Client: The target is a cupin domain-containing protein from Halodesulfovibrio: MHKSSILKNAVFNPDRVHERLIHESENAKIKSLHIKAGQEIPVQERKELGETMIVVLSGEGQLLGKHGVLDTLVRGDVVVADLRVPHGLRAKRDMTILASYTPAQENQEEL

The starting antibody Fv, numbered sequentially along each chain, is: VH: QVQLVQSGAEVKKPGSSVKVSCKASGYTFADSFMHWVRQAPGQGLEWMGWILAKYDVQQYNEKFKGRVTITADKSTSTAYMELSSLRSEDTAVYYCARMVGITLYWGQGTTVTVSS VL: DIQMTQSPSSLSASVGDRVTITCKASQNIYKRLAWYQQKPGKAPKSLISSASRLQSGVPSRFSGSGSGTDFTLTISSLQPEDFATYFCQQGRMIPLTFGQGTKVEIK

Consultant: All structures and binding outcomes here are computational predictions, and none has been measured.

Client: The first round pairs heavy V57I in CDR-H2 with light Y30N in CDR-L1. The valine rests against target P86, the tyrosine against target E26. What happens?

Consultant: Predicted binding is essentially unchanged, so the starting design remains the parent. The pose moves, heavy I57 meets target V85, and light N30 only grazes target E26. Light R92 gains a salt bridge to target E106 while heavy R98 loses one to target E110, perhaps an even trade.

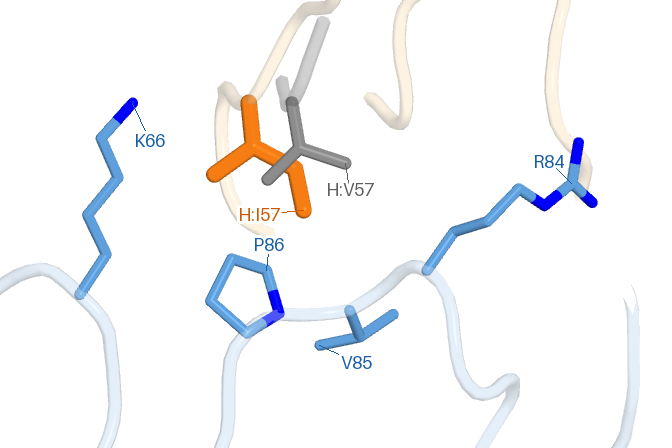
Heavy V57I near target K66, R84, V85 and P86, with the old side chain gray, the new one orange and target residues blue. Throughout, dashed lines are the polar contacts of just the one model drawn; some don't hold up in repeat predictions, and the text doesn't count them.

Client: What about heavy M99E in CDR-H3, where methionine contacts target L49?

Consultant: Computed binding goes up, and this becomes the parent. Heavy E99 forms a salt bridge with target R84, which apparently outweighs both the lost hydrophobic contact and the nearby negative charge of target D82.

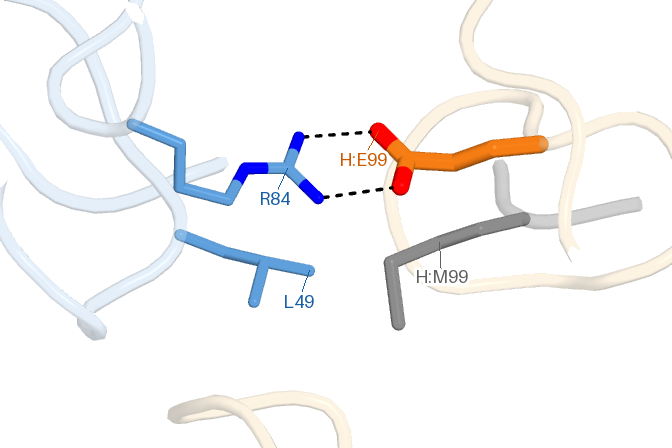
Heavy M99E with target L49 and R84.

Client: Next come heavy A30I in CDR-H1 and light I94E in CDR-L3. The alanine has no stable contact; the isoleucine lies against target K47 and shares a backbone hydrogen bond with it.

Consultant: Predicted binding is improved, and both mutations carry forward. In a shifted pose, light E94 keeps the backbone bond and adds a salt bridge to target R84, while heavy Y55 reaches target L70. Heavy I30 makes no lasting contact, so the glutamate is the likelier contributor, though the pair isn't separated.

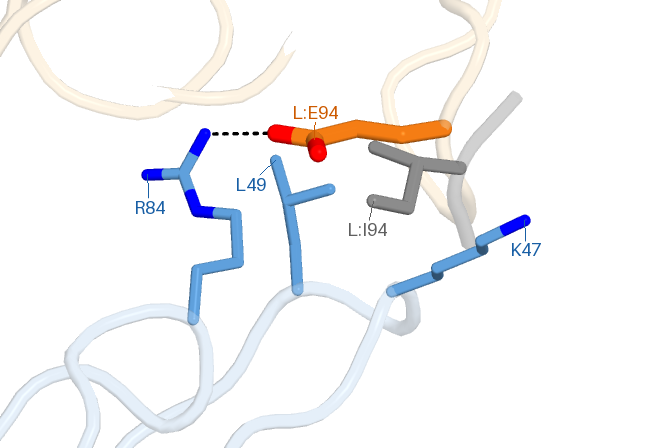
Light I94E with target K47, L49 and R84.

Client: And heavy L52F with heavy Y55R, both in CDR-H2? The leucine brushes target V85, and the tyrosine sits against target L70 and V85.

Consultant: Computed binding goes down, so the parent stays. The pose changes, and both new residues contact target V85, but heavy R55 misses target L70. An aromatic ring may suit this hydrophobic patch better than a charged group.

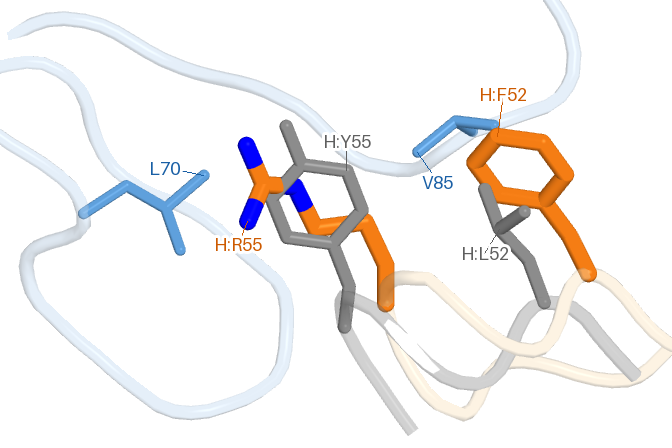
Heavy Y55R and L52F with target L70 and V85.

Client: Consider heavy D56R with light R32D in CDR-L1. The aspartate has a backbone hydrogen bond to target H67; the arginine skims target L49, G50 and P103.

Consultant: Predicted binding is sharply reduced, and the pair is dropped. No reliable pose emerges, so contacts can't explain the result. Either charge reversal could be responsible, though an aspartate near target E48 and E106 would plausibly be repelled.

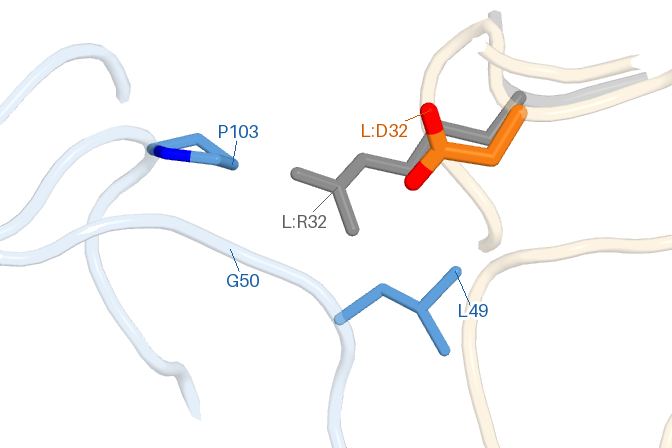
Light R32D laid onto the parent's pose, with target L49, G50 and P103.

Client: How do heavy Y55T and light Y30W fare? Heavy Y55 covers target L70 and V85, while light Y30 has no persistent contact in this parent.

Consultant: Computed binding goes down, and neither is kept. Light W30 reaches target E26, but heavy T55 hardly meets target V85. Heavy D56 and V57 also lose target H67 and K66, respectively, suggesting that the tyrosine helps seat the whole loop.

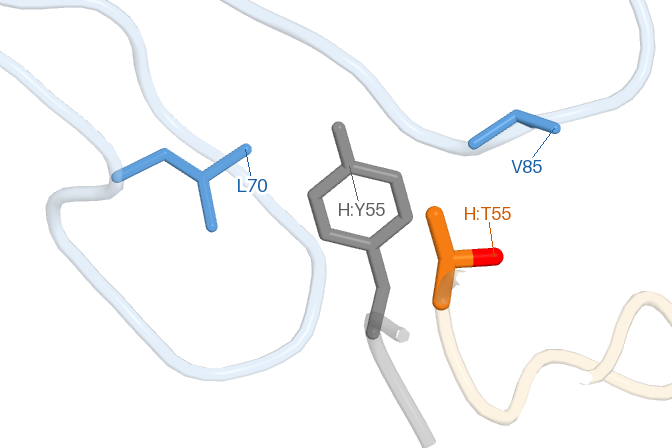
Heavy Y55T with target L70 and V85.

Client: Now take heavy W50Y in CDR-H2 with light R32S. The tryptophan lies against target R84, and the arginine lightly touches target L49, G50 and P103.

Consultant: The parent stands, because predicted binding is reduced. Heavy Y50 still meets target R84, but light S32 has no stable contact. The pose moves, and CDR-H2 lets go of target K66, H67 and L70. Either mutation could lie behind that.

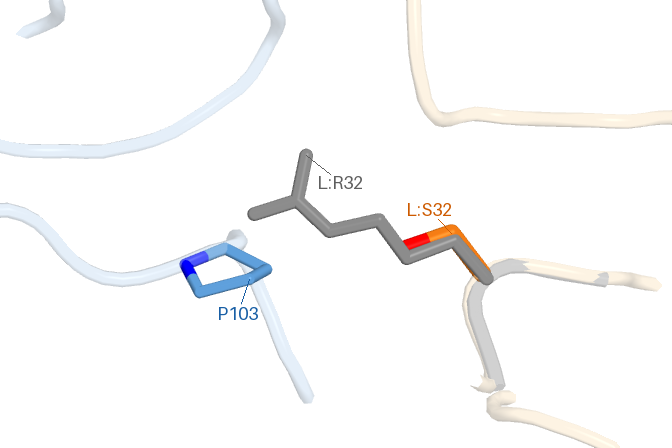
Light R32S with target P103, the parent laid onto the new pose.

Client: What about heavy E99S with light E94I? Both glutamates form salt bridges to target R84, and light E94 also bonds with target K47 through the backbone.

Consultant: Computed binding goes down steeply, and both are discarded. Heavy S99 has no lasting contact, while light I94 keeps the backbone bond and leans on target K47. The pose shifts and CDR-H2 loosens. Leaving target R84 without either acidic partner is the probable cause.

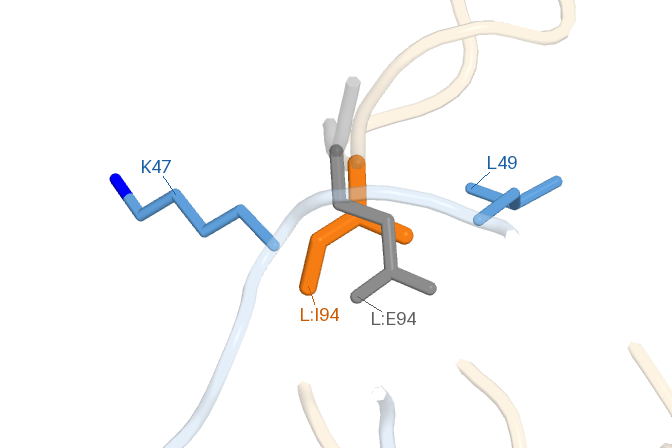
Light E94I with target K47 and L49, the parent laid onto the new pose.

Client: And light R92K alone, in CDR-L3? The arginine forms salt bridges with target E48 and E106, plus a backbone hydrogen bond with target L49.

Consultant: Predicted binding is about the same, so the parent is retained. Lysine preserves the backbone bond and the bridge to target E106. The bridge to target E48 seems dispensable here.

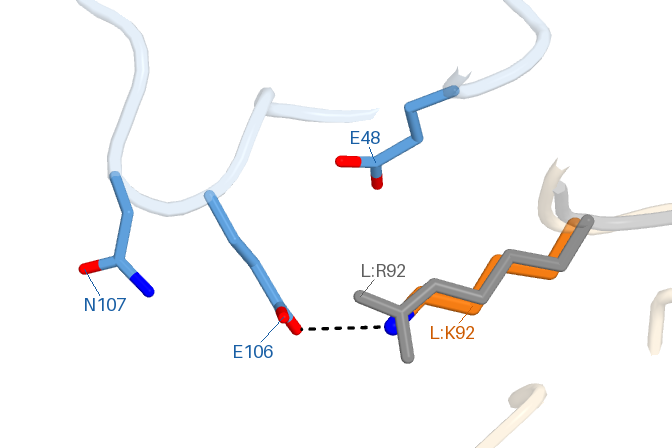
Light R92K with target E48, E106 and N107.

Client: Suppose light R92K, with those same arginine contacts at stake, joins light G91Q and heavy Q58D. The glycine grazes target L49, and the glutamine grazes target K66.

Consultant: Computed binding goes up, making this the parent. Light K92 behaves as before, light Q91 only brushes target L49, and heavy D58 has no stable contact. However, light R32 now forms a salt bridge with target E48. That rearrangement may explain the gain, but no single mutation can be credited.

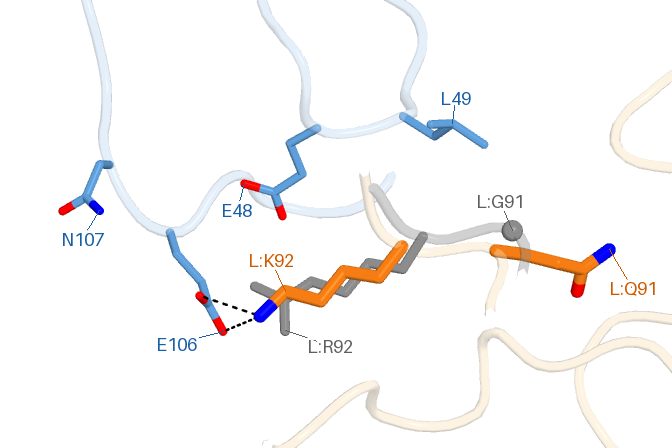
Light R92K and G91Q with target E48, L49, E106 and N107.

Client: Next are heavy V57Q, heavy Q59W and light E94D. The valine contacts target K66 and P86, the glutamine skims target E45, and the glutamate holds target K47 and R84.

Consultant: Predicted binding is greatly reduced, so none carries forward. Heavy Q57 keeps the valine's partners and heavy W59 meets target K47. Light D94 retains the backbone bond but loses target R84, perhaps because aspartate is too short. Heavy-chain contacts with target H67, L70 and V85 also slip, so the cause may be shared.

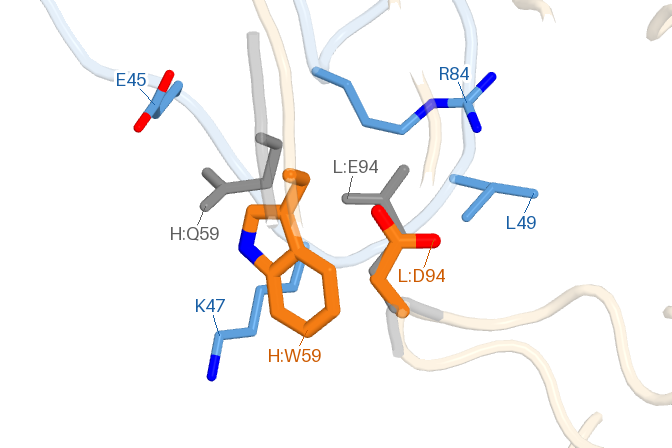
Light E94D and heavy Q59W with target E45, K47, L49 and R84.

Client: How about heavy W50Y with light R32W? Heavy W50 now just brushes target R84. Light R32 bridges to target E48, rests on target P103 and hydrogen-bonds to the backbone of target A104.

Consultant: Computed binding goes down by a wide margin, leaving the parent in place. Heavy Y50 lies against target R84, but light W32 keeps only target P103, and several heavy-chain contacts fade. Tryptophan probably can't replace arginine's charge and hydrogen bonding, although heavy W50Y may contribute too.

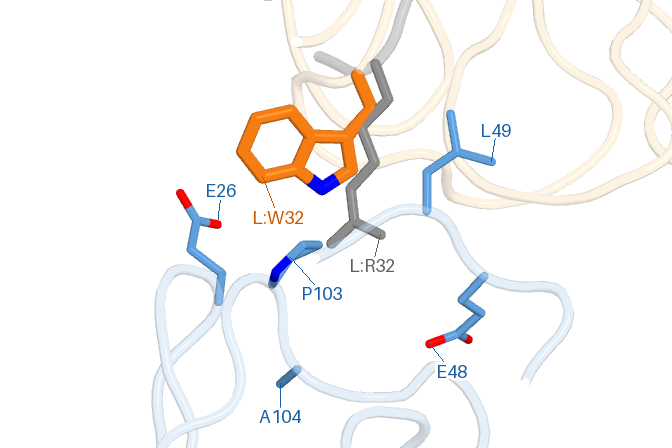
Light R32W with target E26, E48, L49, P103 and A104.

Client: What follows from heavy D56G, heavy E99S and light Q91A? The old residues respectively bond to target H67 through the backbone, bridge to target R84 and graze target L49.

Consultant: Predicted binding is reduced, and the set is dropped. Heavy G56 and light A91 preserve their predecessors' contacts, but heavy S99 loses target R84. That missing partnership is the clearest suspect, though glycine's flexibility could also matter.

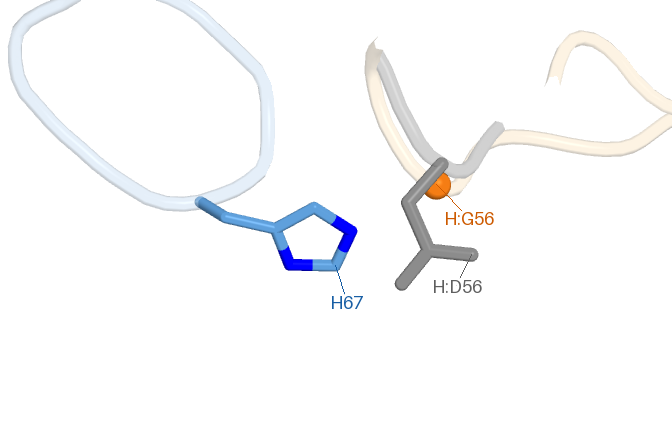
Heavy D56G with target H67.

Client: And heavy H35Y in CDR-H1 with heavy E99N? The histidine scarcely reaches target R84, while the glutamate bridges to it close to target D82.

Consultant: Computed binding holds about level, and the parent stays. Heavy N99 only grazes target R84, but heavy Y35 hydrogen-bonds to it. That bond, along with relief from repulsion by target D82, may offset the lost salt bridge.

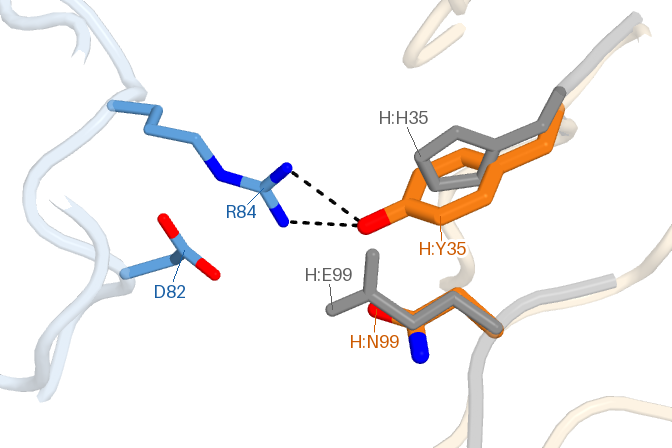
Heavy E99N and H35Y with target D82 and R84.

Client: What does light L96T do in CDR-L3, where leucine sits against target L49?

Consultant: Predicted binding is virtually unchanged, so the parent is kept. Threonine makes no steady contact, suggesting that this hydrophobic touch contributes little.

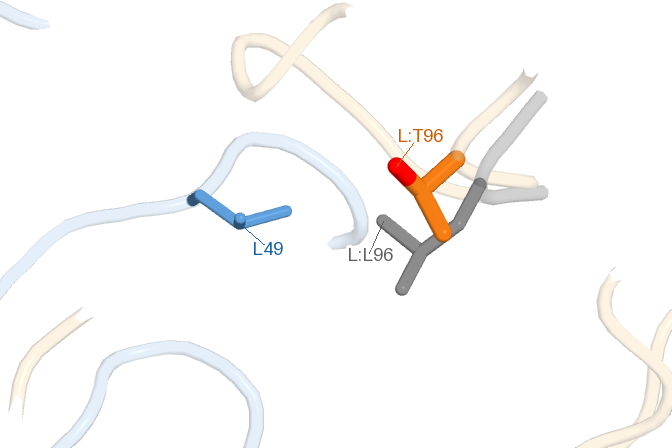
Light L96T with target L49.

Client: Which design is best overall?

Consultant: The parent from round ten, carrying heavy A30I, Q58D and M99E with light G91Q, R92K and I94E. Its modelled interface is confident, and its predicted binding is greatly improved over the start.

Its sequence is: VH: QVQLVQSGAEVKKPGSSVKVSCKASGYTFIDSFMHWVRQAPGQGLEWMGWILAKYDVDQYNEKFKGRVTITADKSTSTAYMELSSLRSEDTAVYYCAREVGITLYWGQGTTVTVSS VL: DIQMTQSPSSLSASVGDRVTITCKASQNIYKRLAWYQQKPGKAPKSLISSASRLQSGVPSRFSGSGSGTDFTLTISSLQPEDFATYFCQQQKMEPLTFGQGTKVEIK

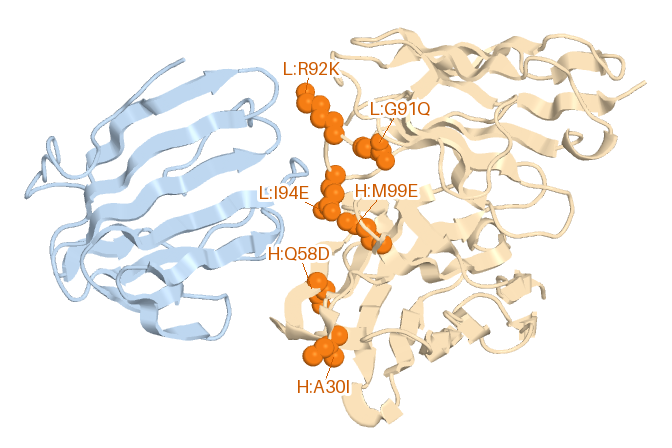
The final complex, with the target pale blue, the binder pale orange and side chains that differ from the start as orange spheres.

Client: So what does this target want from a binder?

Consultant: The predictions favor polar partners around target R84: glutamates at light 94 and heavy 99, although heavy Y35 with N99 does about as well as the latter. They also favor positive residues facing target E48 and E106, with arginine at light 32 and lysine or arginine at light 92. Light 92 and 94 add backbone bonds to target L49 and K47.

On the hydrophobic side, heavy F33 lies over target D82, R84 and V85, and heavy Y55 covers target L70 and V85, apparently helping heavy D56 and V57 stay against target H67, K66 and P86.

The predictions argue against removing or shortening the partners of target R84 without compensation, taking the positive charge from light 32, or replacing the ring at heavy 55. These cautions are inferences, since each comes from mutations made in combination.